# Design review of a helical minibinder against a DUF3237 protein

The surface covered by this binder lay on a DUF3237 domain-containing protein from an Acidobacteriota bacterium. It was assembled from three stretches of the target: one face of a helix, a loop running through glutamate, glycine, serine and proline, and a leucine and serine turn beside a strand that carried an arginine. The middle was largely uncharged, with an acidic side chain at one edge and a basic one at another.

Target sequence: MSETMSVQELVYDETVQLTEMTDFGIDLQSALSGTKAIPPEGVRVNVRFEGELTGPKLKGKIVGTDYLLVRGDGVAKLNVHGVITTDDGERIAFHADGVSIPQEGSPTSQVRENVTLHTAASKYSWVNRLQFWATGQADLSTRKVTLKGYSA

Starting binder, 90 residues: GGLSDEERRKLFRRLIEILREIFEAIMEAFPDDPDNPEDEEKLEKLLDQMQKAIDANDPEAFMFLVGLAAKYIARVLRRKARNRRRRRRQ

Modelled complex:
């Protein structure tokens, strides 16, 4: 048997704005631009965000916080917790872990995330049985992140 | 005293010019190193994004981009210096 599986079903397009950052001694922009050195423990920043999901399967607003750590190699290790409020008023818990990979000579980094979703809302209970992944780009000069989320 | 918003924007525009002049000086200092068009393209894109940060009145974004541009210019300089040392040893 040849197992050719479609692991990509587009679930949502996500556009978010980074709204507030809390650092713990070194700000995110200085760490990523290299104006401050990244210490051996890395650079922790909590980054709040808000934005939208525009479908095709999930539509609504998303708010949350990325508890990120910039590693010594400049890659940000992502740890995101948020809430999706669907257009029809249900709430879905959002969690993602992943990486944001800087690009030389660009304020844009490449984002890759594993995503899990959870809800008791019957209309959306299908999310509880799936694993999701997302890919996209983050730009700290505009504080905008765009992602596409796929089911597996 | 601090600078007014307009005075700050004028200073930021001059910084863009200075960064471009530094890059050009590096090109002139290493005339035997082959041009890499990606070097200029990436720098000019960063400088354009710096101007957009000025237009948006976003000094934090501007200073972030300054850091990236300076880091990029330094990498170009280091590469050209290494290449010149290798050619002189051959």

In the starting design, the binder's third helix made most of the contacts. Its Phe64 lay against target Gln29, Leu32, Ser33, Pro107, Leu140 and Ser141, flanked by binder Ala61, Leu65 and Leu68. Further along that helix, Tyr72 and Arg75 met target Glu104. Binder Leu46 and Gln49, on the second helix, rested on the same target loop, while binder Asp58 and Glu60 paired with target Arg143.

All structures and binding outcomes here came from prediction, and none was measured.

## 1. Leu46Lys/Ala61Ser

This mutant was predicted to bind far worse than the starting design, which was the first running best. Binder Leu46 had rested on target Gly105 and binder Ala61 on target Ser141, but the mutant could not be placed reliably. Both replacements put polar groups into nonpolar packing positions, a plausible cost that could not be assigned to either one.

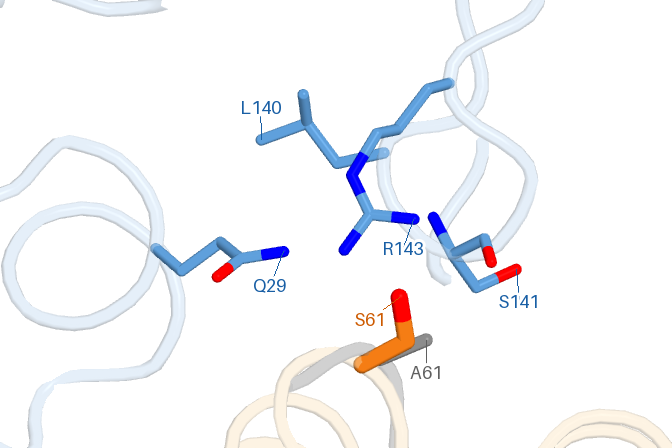
Ala61Ser, laid onto the earlier design's pose, with the old side chain in gray, the new one in orange and target Gln29, Leu140, Ser141 and Arg143 in blue. Only one of the repeated predictions is pictured each time, with dashes for its possible hydrogen bonds; the text goes by what most predictions agree on, which may be fewer bonds.

## 2. Asp58Asn/Gly67Ala

The modelled interaction got weaker with this pair. Asp58, in a binder loop, had formed a salt bridge with target Arg143, whereas neutral asparagine only grazed target Ser141. Binder position 67 stayed in marginal contact with target Ser33 and Thr35, so the lost charge was the likelier cause.

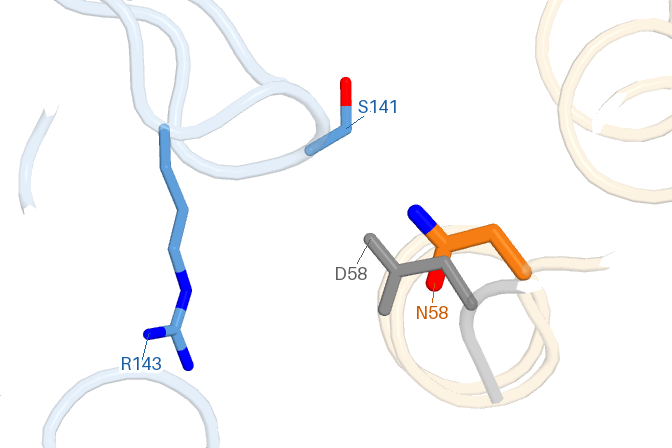
Asp58Asn beside target Ser141 and Arg143.

## 3. Leu65Trp/Arg75Tyr

These third-helix replacements gave a predicted loss. Binder Trp65 still lay on target Pro107 and Ser141, and binder Tyr75 still touched target Glu104, but without arginine's salt bridge. Elsewhere, binder Gln49 left Pro107 and both salt bridges to target Arg143 disappeared, although binder Lys71 gained a hydrogen bond to the backbone of target Leu32. The bulky tryptophan may have shifted the helix.

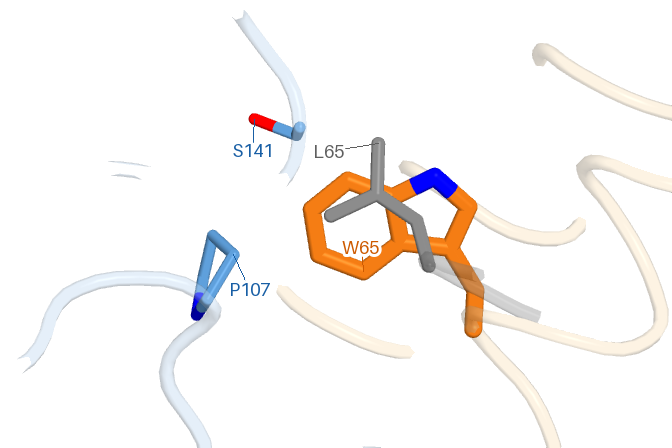
Leu65Trp with target Pro107 and Ser141.

## 4. Lys71Arg

Predicted binding was essentially unchanged, and the replacement was not kept. On the binder's third helix, Lys71 had only brushed target Leu32 and Ser33. Arginine lay against Ser33 and donated a hydrogen bond to the Leu32 backbone. Such a bond at the rim may do little more than replace one to water.

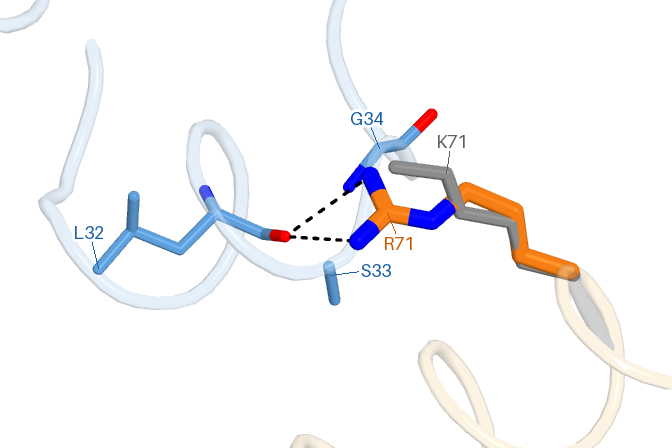
Lys71Arg near target Leu32, Ser33 and Gly34.

## 5. Leu68Phe

A large predicted loss followed this single replacement. Binder Leu68 had fitted between target Ser33 and Pro107, and with phenylalanine no dependable bound arrangement emerged. Since both side chains are hydrophobic, the rigid ring was probably too large or the wrong shape for the gap.

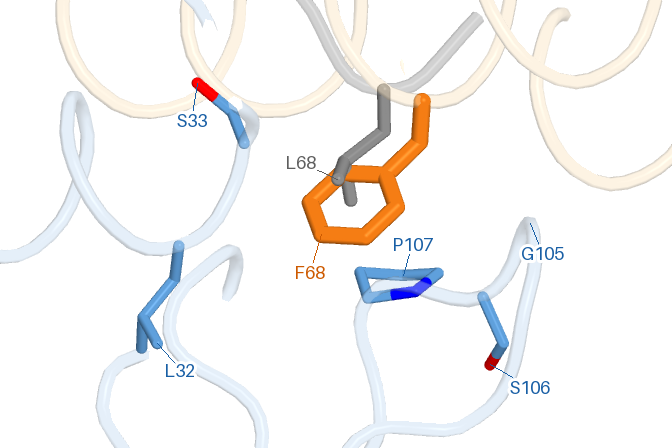
Leu68Phe among target Leu32, Ser33, Gly105, Ser106 and Pro107.

## 6. Asp58Glu/Phe64Met

The modelled interaction became much weaker, and the binder's position was uncertain. Glutamate retained the charge that binder Asp58 had offered target Arg143, but at a longer reach. Methionine removed the binder's Phe64 ring, which had touched all three stretches of the site. That seemed the greater disturbance, though it was not isolated.

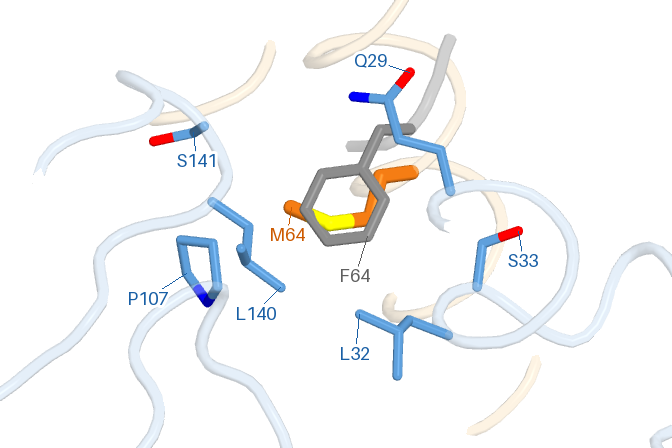
Phe64Met with target Gln29, Leu32, Ser33, Pro107, Leu140 and Ser141.

## 7. Gln49Val/Phe64Thr

This mutant was predicted to bind far worse and yielded no trustworthy complex. Binder Gln49 had leaned on target Pro107, which binder Phe64 also touched. Both new side chains were shorter, and threonine in particular probably left much of the ring's space beside target Leu32 and Leu140 empty.

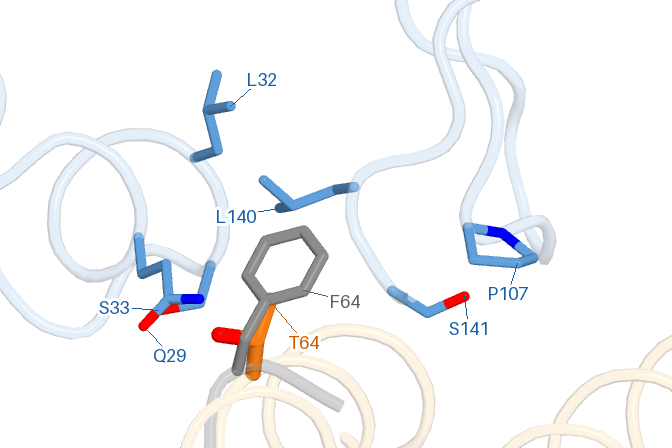
Phe64Thr facing target Gln29, Leu32, Ser33, Pro107, Leu140 and Ser141.

## 8. Glu60Asp/Gly67Ala

The prediction stayed about level, so the starting design remained the running best. Shortening binder Glu60 exchanged its salt bridge with target Arg143 for faint contacts with that residue and target Gln29. Binder Ala67 again skimmed target Ser33 and Thr35. This suggested that the bridge from position 60 was dispensable, and pointed further toward Asp58Asn as the cause of the loss in mutant 2.

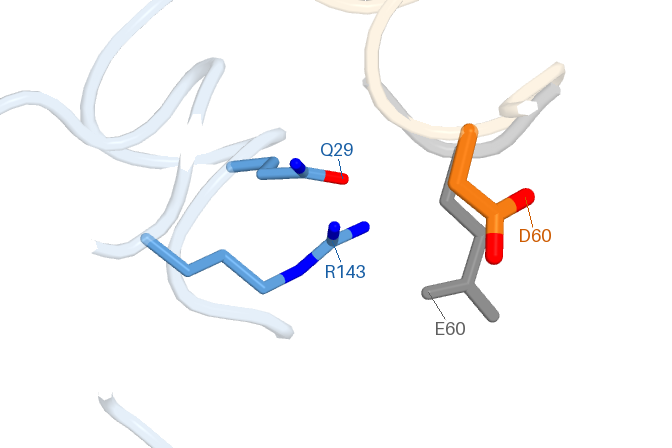
Glu60Asp beside target Gln29 and Arg143.

## 9. Leu46Ile/Ala61Gly

Together these produced a large predicted loss, with no reliable placement of the binder. Isoleucine changed the shape presented to target Gly105, while glycine removed the methyl group that had met target Ser141. Glycine also tends to destabilize helices, so either poorer packing or a looser third helix could have contributed.

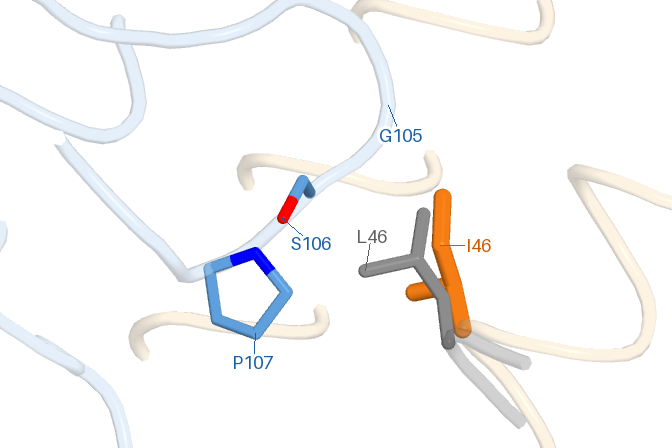
Leu46Ile next to target Gly105, Ser106 and Pro107.

## 10. Leu65Ala

Leu65Ala alone made the modelled interaction far weaker. The binder's leucine had spanned target Pro107 and Ser141, and the mutant had no well-defined bound position. A methyl group was presumably too short to connect those two target loops.

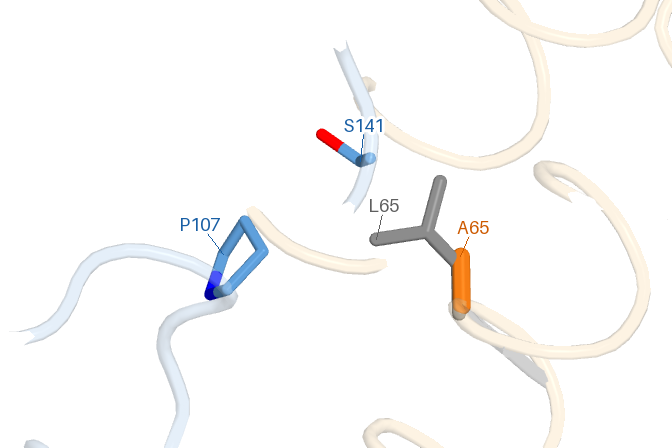
Leu65Ala, laid onto the earlier design's pose, with target Pro107 and Ser141.

## 11. Phe64Met/Gly67Lys

Predicted binding fell steeply, and the new contacts could not be established. Besides losing its central ring, the binder acquired a long, charged side chain where Gly67 had lightly touched target Ser33 and Thr35. Every mutant lacking Phe64 had fared very poorly, which implicated the ring, although each carried a second replacement.

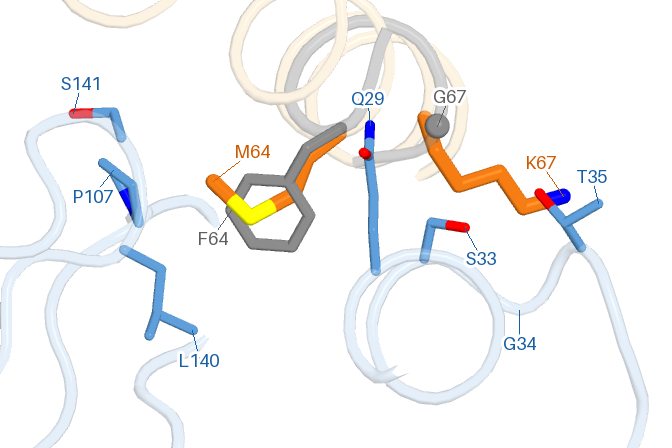
Phe64Met/Gly67Lys with target residues including Gln29, Ser33, Thr35, Pro107 and Leu140.

## 12. Leu46Tyr

This mutant was predicted to bind worse. Where leucine had touched target Gly105, binder Tyr46 covered Gly105, Ser106 and Pro107 and hydrogen bonded to the backbone of the first two. Binder Lys42 also reached Gly105, but binder Phe64 lost Pro107. The added contacts may have come at the expense of more valuable central packing.

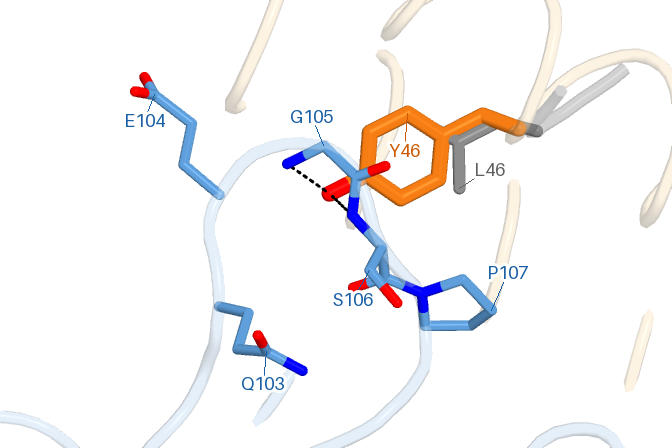
Leu46Tyr along the target stretch from Gln103 to Pro107.

## 13. Ala61Gln

The outcome was a large predicted loss. Binder Ala61 had sat against target Ser141, and glutamine left no convincing docked structure, probably for lack of room. Serine and glycine had also appeared here in heavy losses, consistent with a preference for a small nonpolar group, though neither was tried alone.

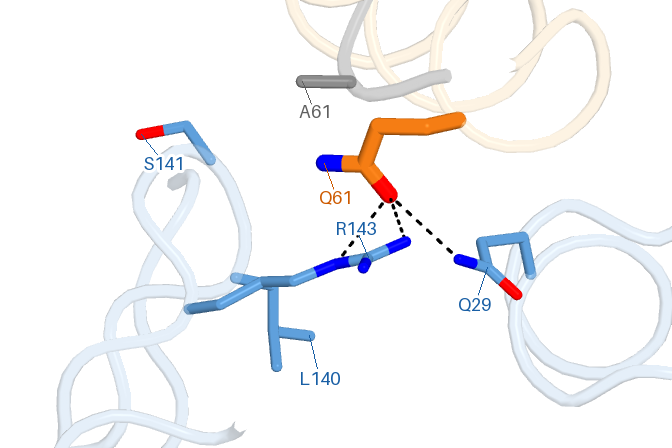
Ala61Gln among target Gln29, Leu140, Ser141 and Arg143.

## 14. Leu68Gln/Tyr72Asn

With these polar replacements the modelled interaction got far weaker. Binder Gln68 left target Ser33 and Pro107 for Gly105 and Ser106, hydrogen bonding to the Gly105 backbone. Binder Asn72 scarcely reached Gly105, whereas tyrosine had covered it and target Glu104.

The changes spread through the binder: Arg75 lost Glu104 entirely, Leu46 moved from Gly105 to Pro107, and Lys71 picked up Glu104 and the backbone of target Leu32. New hydrogen bonds apparently did not repay the lost packing and salt bridge.

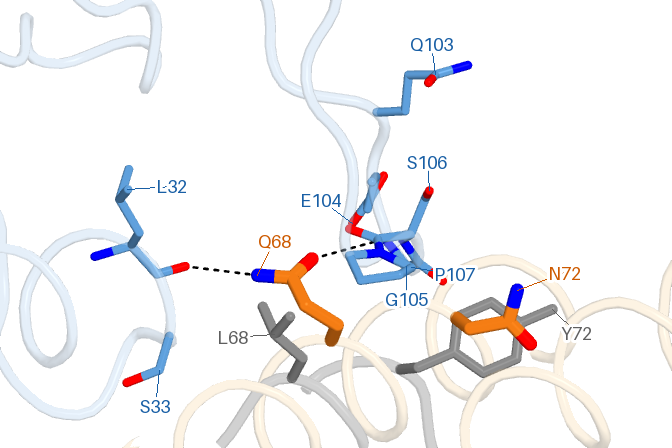
Leu68Gln/Tyr72Asn with target Leu32, Ser33 and Gln103 through Pro107.

## 15. Lys10Ala

Lys10Ala made no appreciable difference to predicted binding and was not carried forward. Neither side chain, on the binder's first helix, had a persistent contact with the target.

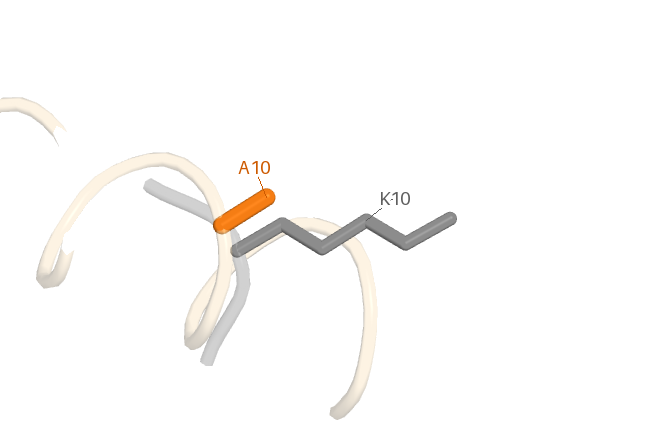
Lys10Ala, with no target residue close enough to be drawn.

## 16. Leu68Ile

This replacement brought a predicted gain, and the mutant became the running best. Binder Ile68 kept leucine's contact with target Ser33 but traded Pro107 for Gly105 and Ser106. Glutamine had reached those same loop residues in a much poorer double mutant, so reaching them was not sufficient. Isoleucine, branched nearer the backbone, probably fitted the loop better while remaining nonpolar and avoiding phenylalanine's bulk.

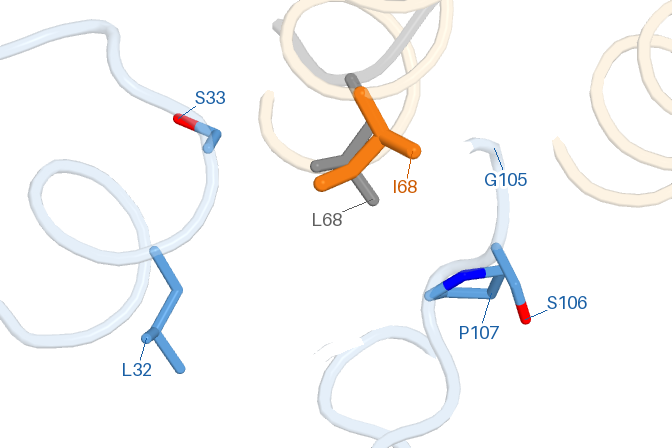
Leu68Ile among target Leu32, Ser33, Gly105, Ser106 and Pro107.

## 17. Glu21Lys/Leu47Tyr

Added to Leu68Ile, this pair strengthened the modelled interaction and gave a new running best. Binder positions 21 and 47, on the first and second helices, had no lasting target contact before or after. The contacts did not explain the gain, and neither replacement could be credited separately.

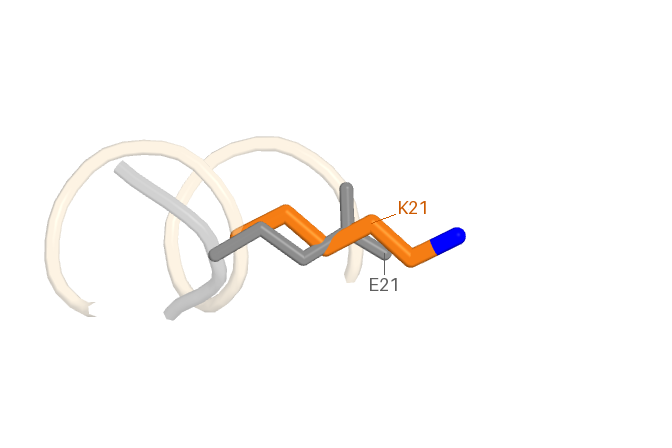
Glu21Lys, with no target residue near enough to appear.

## 18. Glu60Leu/Leu65Ile

The mutant was predicted to bind worse than the running best, and both replacements were dropped. Binder Leu60 only grazed target Arg143, with no salt bridge, and binder Ile65 held target Ser141 but lost Pro107. Because Glu60Asp had given up the same bridge without evident cost, the reduced packing at 65 or the complete removal of charge at 60 seemed more likely explanations.

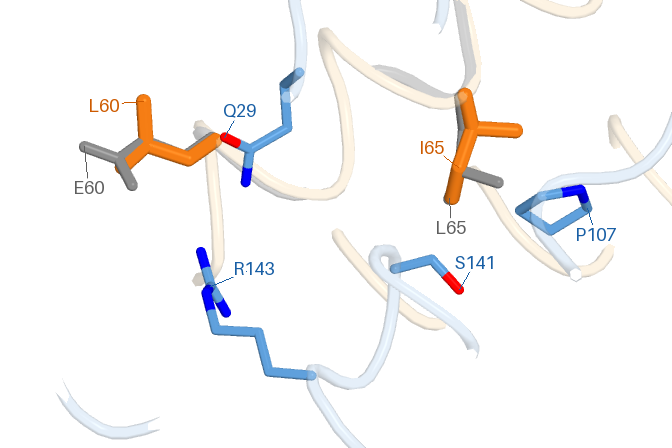
Glu60Leu/Leu65Ile with target Gln29, Pro107, Ser141 and Arg143.

## The final design and what the target wants

The overall best was mutant 17, carrying Glu21Lys/Leu47Tyr/Leu68Ile. It was predicted to bind far better than the start. Its confidently modelled interface retained the original contacts apart from the shift at position 68, and added a hydrogen bond from binder Lys42 to the backbone of target Glu104.

Final binder: GGLSDEERRKLFRRLIEILRKIFEAIMEAFPDDPDNPEDEEKLEKLYDQMQKAIDANDPEAFMFLVGIAAKYIARVLRRKARNRRRRRRQ

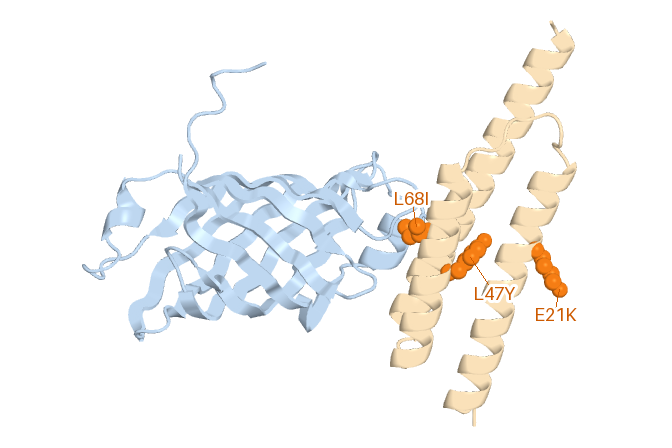
The final complex, with the target in pale blue, the binder in pale orange and side chains that differ from the start as orange spheres.

The predictions favored a closely fitted nonpolar face on the binder's third helix: alanine at 61 against target Ser141, phenylalanine at 64 across the center, leucine at 65 between target Pro107 and Ser141, and isoleucine at 68 between the target's helix and loop. Single replacements supported the choices at 61, 65 and 68, as well as leucine over tyrosine at binder position 46.

At the edges, on evidence from paired replacements only, they favored binder Asp58 opposite target Arg143, and binder Tyr72 and Arg75 at target Glu104. Binder position 60 tolerated a shorter acid, and 71 accepted arginine. They disfavored extra bulk at 61 or 68, a truncated side chain at 65, loss of the ring at 64, and hydrogen bonds gained at the expense of central packing.